Designing a nanobody against a DUF317 protein

The chemical problem here is covering a beta sheet on which greasy and polar side chains sit side by side. The target, a DUF317 domain-containing protein from Streptomyces mirabilis, offers aliphatic and aromatic surface mixed with serine, histidine and charged residues. A binder has to bury the nonpolar parts without stranding polar groups away from water.

Target sequence: MNGEALRLREWQLGPGQPTLVLEQFSAEEFNLIVDDRADVHFSSKDGRFYLGWFPLGRPGTDGQGWKIADTGTATVRGYHLSFDTETPADIVAAAVARVLETSPRL

Starting nanobody (VHH): DVQLVESGGGLVHPGGSLRLSCAASGRLSDNYTVGWFRQAPGKDREFVAAIILGVDVSYYADSVQGRFTISRDNDKNSVYLQMNSLKPEDTAVYYCAAVYGLIVGTSVSDFDYWGRGTQVTVSS

A model of the two together, with the target as the first chain:
Amino acid sequence: MNGEALRLREWQLGPGQPTLVLEQFSAEEFNLIVDDRADVHFSSKDGRFYLGWFPLGRPGTDGQGWKIADTGTATVRGYHLSFDTETPADIVAAAVARVLETSPRL
Amino acid sequence: DVQLVESGGGLVHPGGSLRLSCAASGRLSDNYTVGWFRQAPGKDREFVAAIILGVDVSYYADSVQGRFTISRDNDKNSVYLQMNSLKPEDTAVYYCAAVYGLIVGTSVSDFDYWGRGTQVTVSS
Repeated sequence: MNGEALRLREWQLGPGQPTLVLEQFSAEEFNLIVDDRADVHFSSKDGRFYLGWFPLGRPGTDGQGWKIADTGTATVRGYHLSFDTETPADIVAAAVARVLETSPRL
Repeated sequence: DVQLVESGGGLVHPGGSLRLSCAASGRLSDNYTVGWFRQAPGKDREFVAAIILGVDVSYYADSVQGRFTISRDNDKNSVYLQMNSLKPEDTAVYYCAAVYGLIVGTSVSDFDYWGRGTQVTVSS
């Protein structure tokens, strides 16, 4: 057998703790609503950024658990991200942390 | 600029249904949030429901949850409020409102554009 052992990964599974995502949003900068389905909705007060958490899956979708959106500006298009309900919250939290890190306070 | 015109108000018996329409004469892009507010005589204007168009997310005041549904008609540049199981306490002038942005807001100050309102009366 040639030289190198196969490297195995211990692939992360399970939805984990949604608080890893939700705790990144302060009431000073973000609006929060929790509805009767227990869905959680954050928006930045300037209207640029949205995060939704849908613990039972977003109605009308095939198991969308997280939705992220940025409107963009007049000159640069915004974006949308989504993750399934089974996506580890650690992964979603990393994405949110990166968005906030690259969008510094003025 | 966005101009909003409400329609569909009227008189209805308790337990009945009405559908309000908010027609926009300017462009409502996916970057708008549209809401419904209401004002009963002698009371402040209060939040009823909103839809964040860009993410197609809707949310409601506790007093109307499960009875009212807000929705969008992309073809007609309109937003609707379906009101079921109406009660006398739903009697008010209903106002459509809009703001640019993905806004999760329930305050009058969160919205920039307003219609003139349509009267809903729930009476036996």

Numbering is sequential along each chain, with no antibody scheme applied. All the structures and binding effects here come from computation rather than measurement.

At the start, the binder's CDR2 residues Ile52, Val55 and Val57 gather around target Tyr50. In CDR3, Leu102 and Val104 reach the same tyrosine and also hydrogen-bond to the target through their backbones.

Trial 1 is Ile52Pro/Leu102Tyr/Val104Thr. In simulations of the complex, this variant binds far less favorably than the starting design. All three original side chains touch target Tyr50, and the variant has no reliable docked structure. Proline constrains the backbone, tyrosine adds bulk and threonine puts a hydroxyl where a methyl was. Any of these could be responsible.

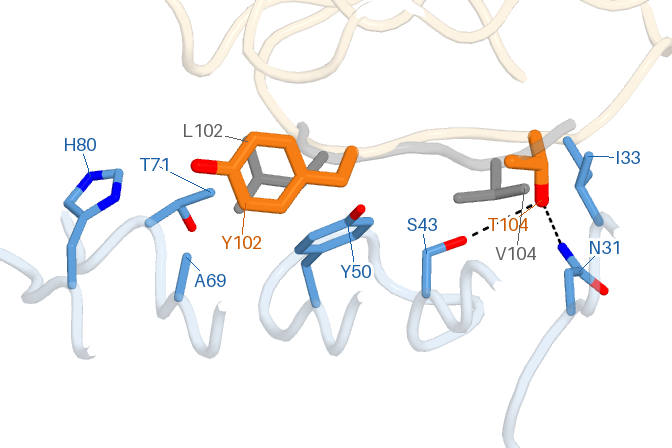
Leu102Tyr and Val104Thr, old side chains in gray and new in orange, with target residues including Ile33, Ser43 and Tyr50 in blue. Each close-up shows one of several predicted models, with close polar atoms joined by dashes; the text counts only contacts that most of the models share.

Trial 2 is Gly101Arg, and the predicted consequence is weakened binding. This CDR3 glycine only grazes target Gly47. Arginine settles against that residue, while binder Ile103 loses its contact there. A side chain at 101 may disturb how the loop sits.

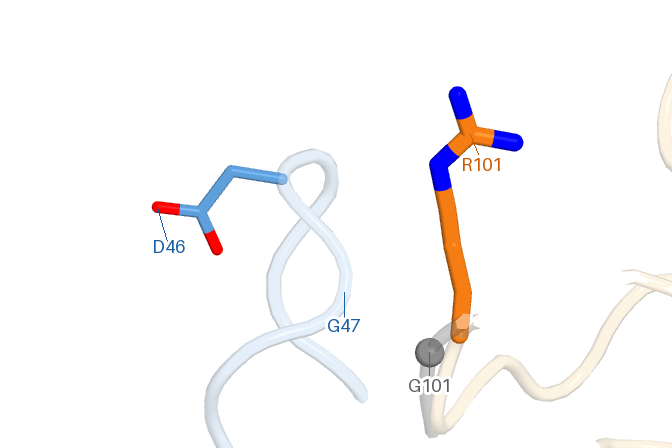
Gly101Arg beside target Asp46 and Gly47.

Trial 3 is Asp56Gln/Tyr59Val/Gly101Thr, and here's the deal: it is predicted to bind far worse. Beforehand, binder Asp56 makes a backbone hydrogen bond to target Arg58, and binder Tyr59 rests on target Ile33. No dependable pose emerges afterward. Losing the ring and crowding position 101 are both plausible causes, but the three mutations cannot be separated.

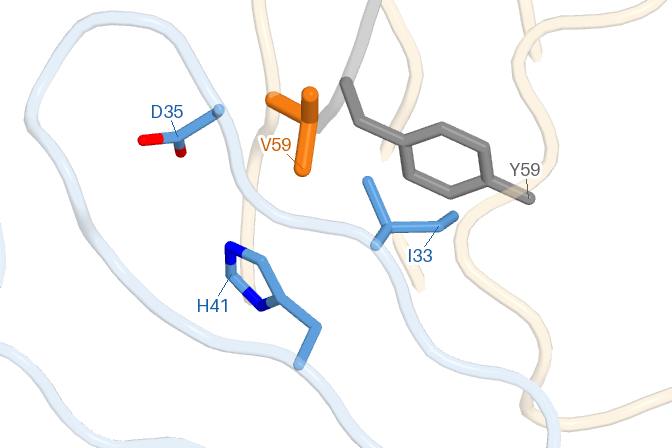
Tyr59Val with target Ile33, Asp35 and His41.

Trial 4 applies Tyr100Arg, and binding is expected to be enhanced. Neither side chain at this CDR3 position keeps steady contact with the target. Elsewhere, binder Val57 picks up target Phe54, binder Asp62 meets target Asp36, and the backbone of binder Leu102 gains a hydrogen bond to target Ser43. The benefit looks indirect, perhaps through loop shape. Arg100 is carried forward.

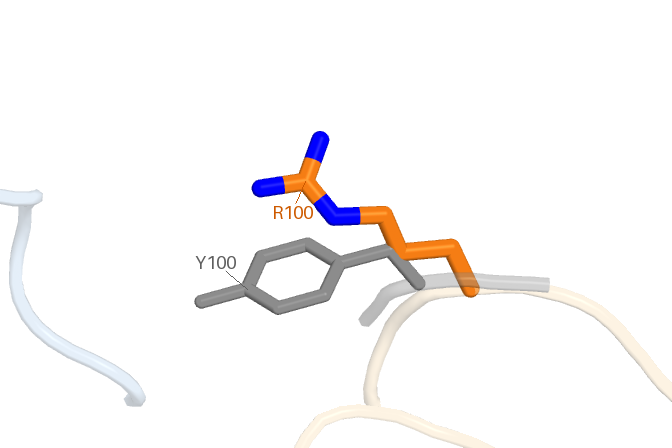
Tyr100Arg, with no target residue close enough to draw.

Trial 5 is Val55Ser, which in simulations binds about as favorably as the best design so far. Serine keeps valine's contact with target Tyr50 but gives up target Lys67 and the backbone bond to target Arg58. Binder Leu102 also loses its bond to target Ser43. New contacts from binder Gly54 and Tyr59 to target His80 and His41, respectively, may compensate. Val55 stays.

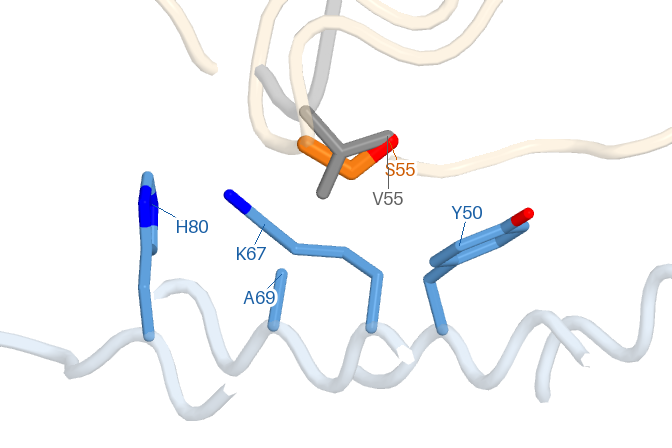
Val55Ser among target Tyr50, Lys67, Ala69 and His80.

Trial 6 is Ile52Met/Gly54Met/Val55Thr, all in CDR2. The computed consequence is strengthened binding. Met52 still lies against target Tyr50. Thr55 leaves that ring but retains target Lys67 and the backbone bond to target Arg58. Where Gly54 hardly reached target His80, the long, flexible Met54 spreads over target Asp70, Thr71 and His80. That added coverage is a reasonable explanation, though no variant isolates it. All three mutations are carried forward.

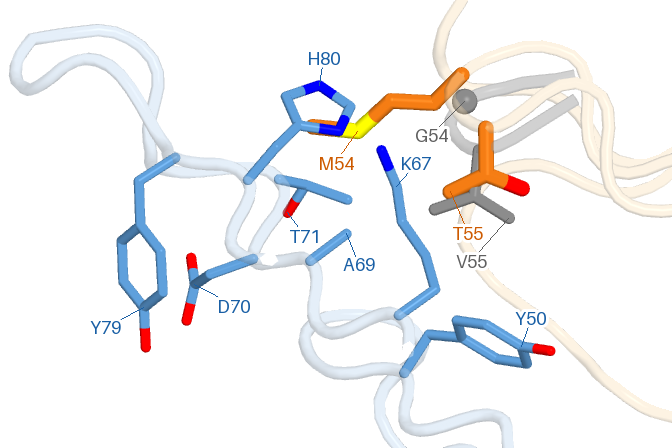
Val55Thr and Gly54Met with target residues including Lys67, Asp70, Thr71 and His80.

Trial 7 is Ile103Met, and the deal here is that modelled binding stays about the same. Isoleucine sits against target Gly47, whereas methionine just brushes target Asn31 and Ser43. That particular CDR3 contact therefore seems dispensable. The best design so far keeps Ile103.

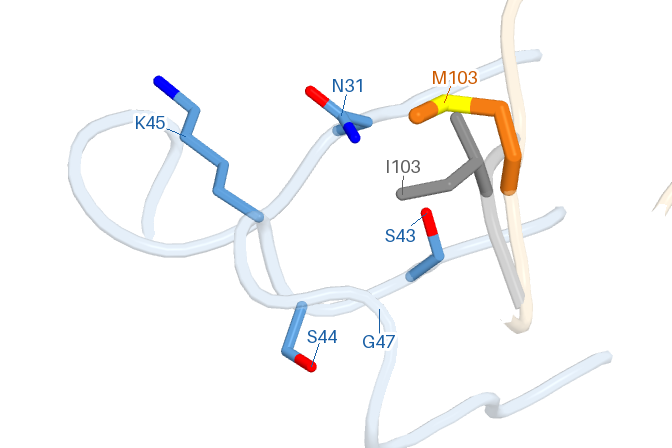
Ile103Met near target Asn31, Ser43 and Gly47.

In trial 8, with Leu102His applied, predicted binding is sharply reduced. Leucine nestles among target Phe49, Tyr50, Ala69 and Thr71, with its backbone hydrogen-bonded to that of target Gly47. The histidine variant cannot be placed with confidence. This single mutation suggests that a flat, polar imidazole is a poor substitute for a branched hydrocarbon in this largely nonpolar spot.

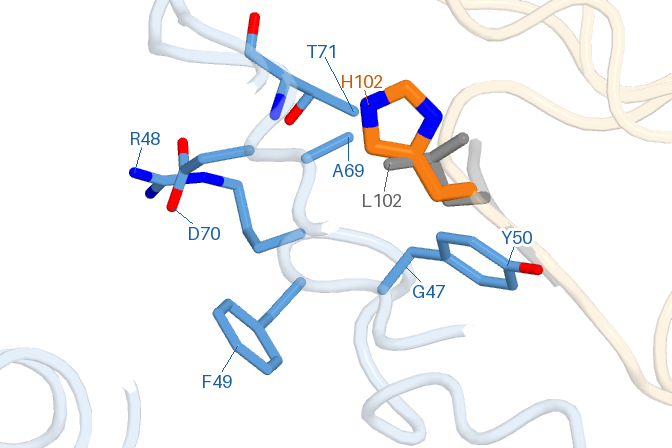
Leu102His with target Gly47, Phe49, Tyr50, Ala69 and Thr71.

Trial 9 is Tyr59Lys/Leu102Ala/Ile103His. The simulated complex is far less favorable than that of the best design so far, and its geometry is too uncertain to assign contacts. Alanine removes most of the side chain that reached target Phe49 and Tyr50, lysine brings a charge toward target Ile33, and histidine replaces the isoleucine on target Gly47. Lost hydrophobic packing is a likely cause.

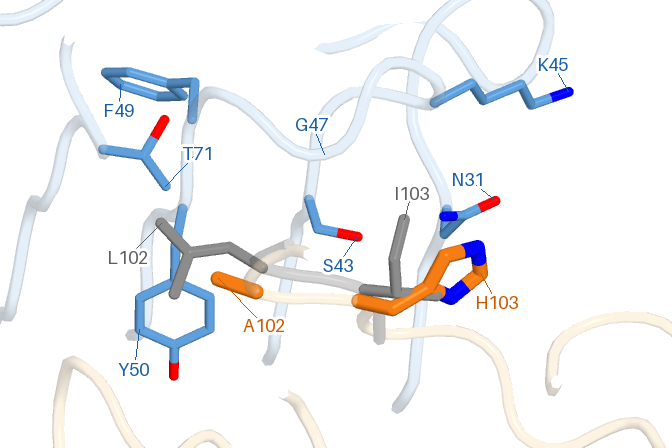
Leu102Ala and Ile103His laid onto the earlier design's pose, near target Ser43, Gly47, Phe49 and Tyr50.

Trial 10 is Asp56Gly, with preserved binding as the predicted consequence. By now this CDR2 aspartate only skims target Arg58, and glycine does the same. Opposite charges near each other can look important, but this carboxylate apparently contributes little. Asp56 stays.

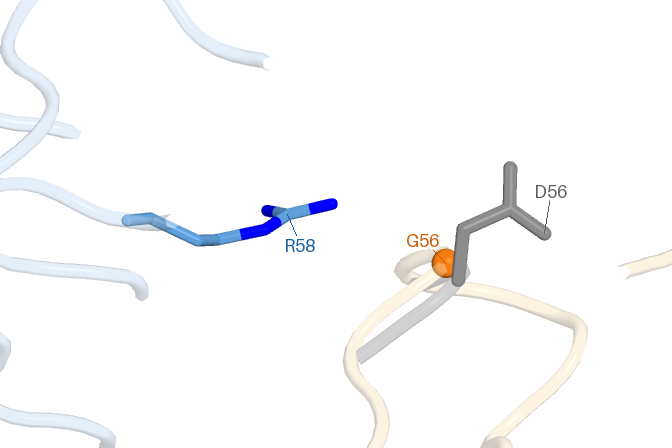
Asp56Gly beside target Arg58.

Trial 11 is Thr106Asp, and here's the deal with this one: it is computed to bind better. Both side chains at this CDR3 position lean on target Ile33, so the contacts don't explain the gain. Aspartate is no obvious partner for isoleucine, and an effect on loop conformation is only a guess. Asp106 is carried forward.

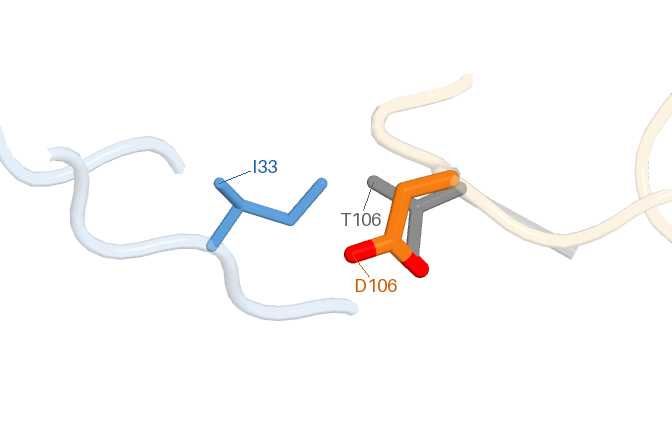
Thr106Asp beside target Ile33.

Trial 12 applies Thr55Glu/Ile103Leu/Val104Ala, and binding is expected to be greatly reduced. Glu55 gains a salt bridge to target Lys67 and a hydrogen bond to target His80, while Leu103 holds on to target Gly47. Ala104 keeps the backbone bond to target Ser43 but loses valine's packing against target Ile33, His41, Ser43 and Tyr50. Binder Leu102 also lets go of target Phe49 and Ser43. The likely reading is that new polar contacts, which cost desolvation, cannot pay for a gap under CDR3, although the mutations are not tested separately.

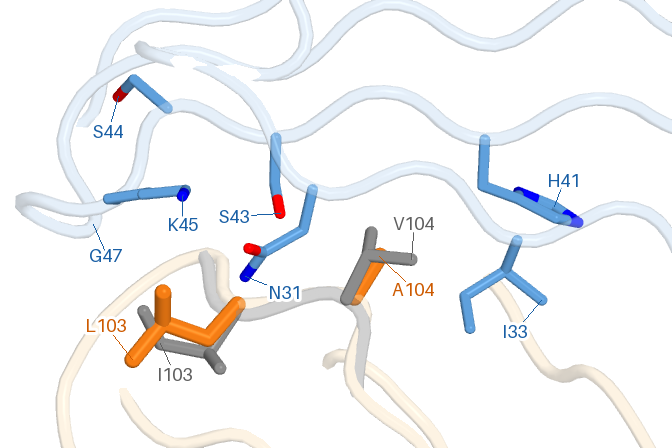
Val104Ala and Ile103Leu with target residues including Ile33, His41, Ser43 and Gly47.

Trial 13 is Thr55Phe/Asp56Thr/Ser58Tyr, which in simulations binds far less favorably than the best design so far. Phe55 touches target Tyr50, Lys67 and Ala69 but lacks threonine's backbone bond to target Arg58. Thr56 has no lasting contact, and Tyr58 swaps a glancing approach to target His41 for equally faint ones to target Asp35 and Arg58. Binder Val57 leaves target Phe54, and binder Asp62 leaves target Asp36. Two added rings may shift the seating of CDR2.

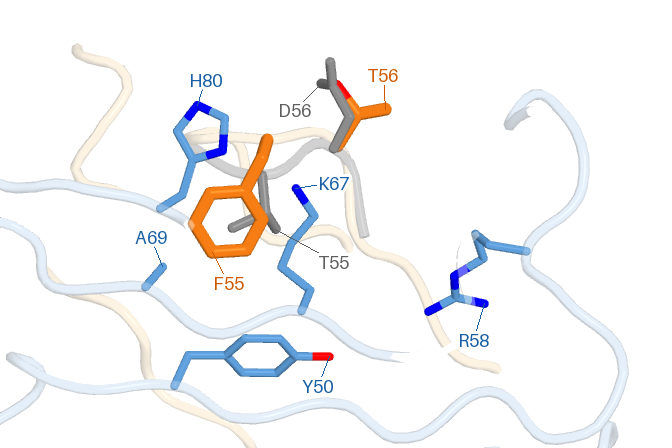
Thr55Phe and Asp56Thr with target Tyr50, Arg58, Lys67, Ala69 and His80.

Trial 14 is Asp106Gly. The modelled consequence is severely weakened binding. Glycine scarcely reaches target Ile33, which aspartate rested against. Binder Leu102 loses its bond to target Ser43 and binder Ile103 leaves target Gly47, though binder Met54 gains a backbone bond to target His80. Removing the side chain probably costs packing and may also loosen CDR3.

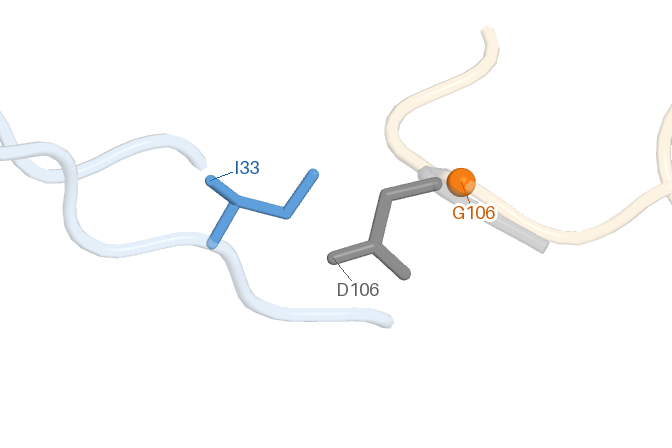
Asp106Gly beside target Ile33.

Trial 15 is Asp56Leu/Ile103Phe/Asp106Glu, and the deal is that it is predicted to bind worse. Leu56 remains marginal to target Arg58, and Glu106 keeps the contact with target Ile33. Phe103 leaves target Gly47 and only grazes target Ser43 and Lys45, while binder Leu102 loses its Ser43 bond. Since positions 56 and 103 each tolerated an earlier change, the bulkier ring or the longer acid may be at fault, as may an exposed leucine.

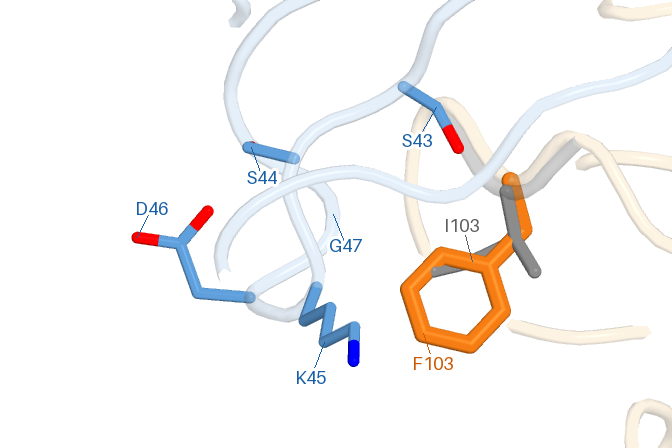
Ile103Phe alongside target Ser43 through Gly47.

In trial 16, with Gly101Ser applied, computed binding is greatly reduced. Serine presses on target Gly47, which glycine only brushed. Binder Ile103 loses that contact and binder Leu102 loses its bond to target Ser43, while binder Met54 gains target Gly78 and Tyr79. Each loss has also appeared in a neutral trial, so neither alone explains the drop. With arginine unfavorable too, the loop may need glycine's small size or backbone freedom.

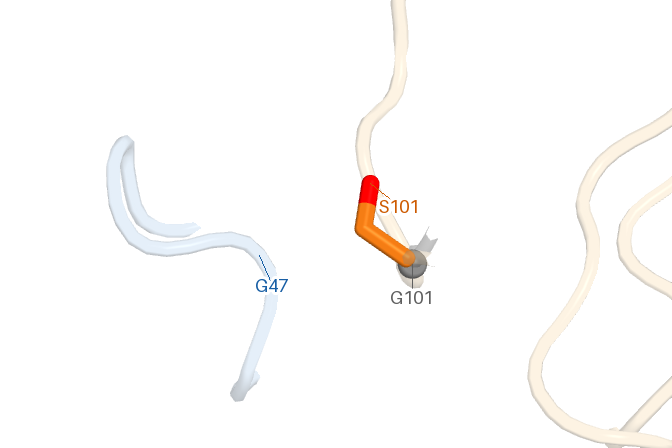
Gly101Ser beside target Gly47.

The best design overall is the one from trial 11, carrying Ile52Met/Gly54Met/Val55Thr/Tyr100Arg/Thr106Asp. It is predicted to bind far better than the start, and its interface is modelled with confidence.

Final sequence: DVQLVESGGGLVHPGGSLRLSCAASGRLSDNYTVGWFRQAPGKDREFVAAIMLMTDVSYYADSVQGRFTISRDNDKNSVYLQMNSLKPEDTAVYYCAAVRGLIVGDSVSDFDYWGRGTQVTVSS

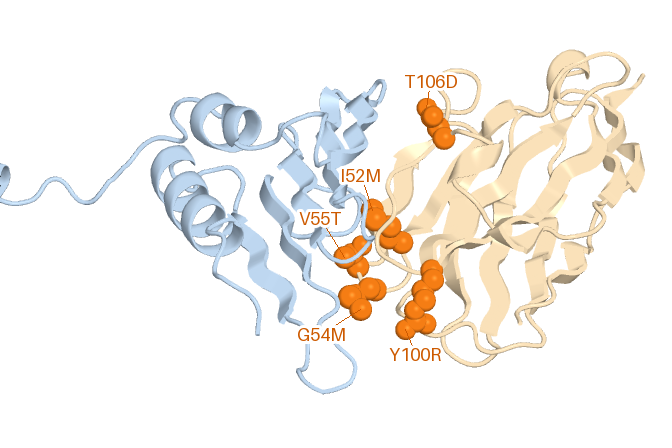
The final complex, with the target in pale blue, the binder in pale orange and side chains that differ from the start as orange spheres.

For this target, the predictions favor a CDR3 that combines aliphatic packing with backbone hydrogen bonds to target Ser43 and Gly47. That means leucine at binder position 102, against target Phe49, Tyr50, Ala69 and Thr71, and valine at 104, over target Ile33, His41 and Tyr50. The evidence for Val104, like that for binder Tyr59 on target Ile33, comes only from combined mutations. Single mutations support glycine at 101, arginine over tyrosine at 100, and aspartate over threonine or glycine at 106.

In CDR2, the predictions favor Met52, Met54 and Thr55 as a set, covering target Tyr50, Thr71, His80 and Lys67. There is some latitude in the binder, since serine at 55, glycine at 56 and methionine at 103 are each about neutral. The changes to avoid are adding a side chain at 101, putting a polar ring at 102, stripping the side chain from 106 and, less certainly, shrinking 102 or 104 or loading CDR2 with extra aromatics. A new salt bridge at the edge should not be expected to replace nonpolar packing at the center.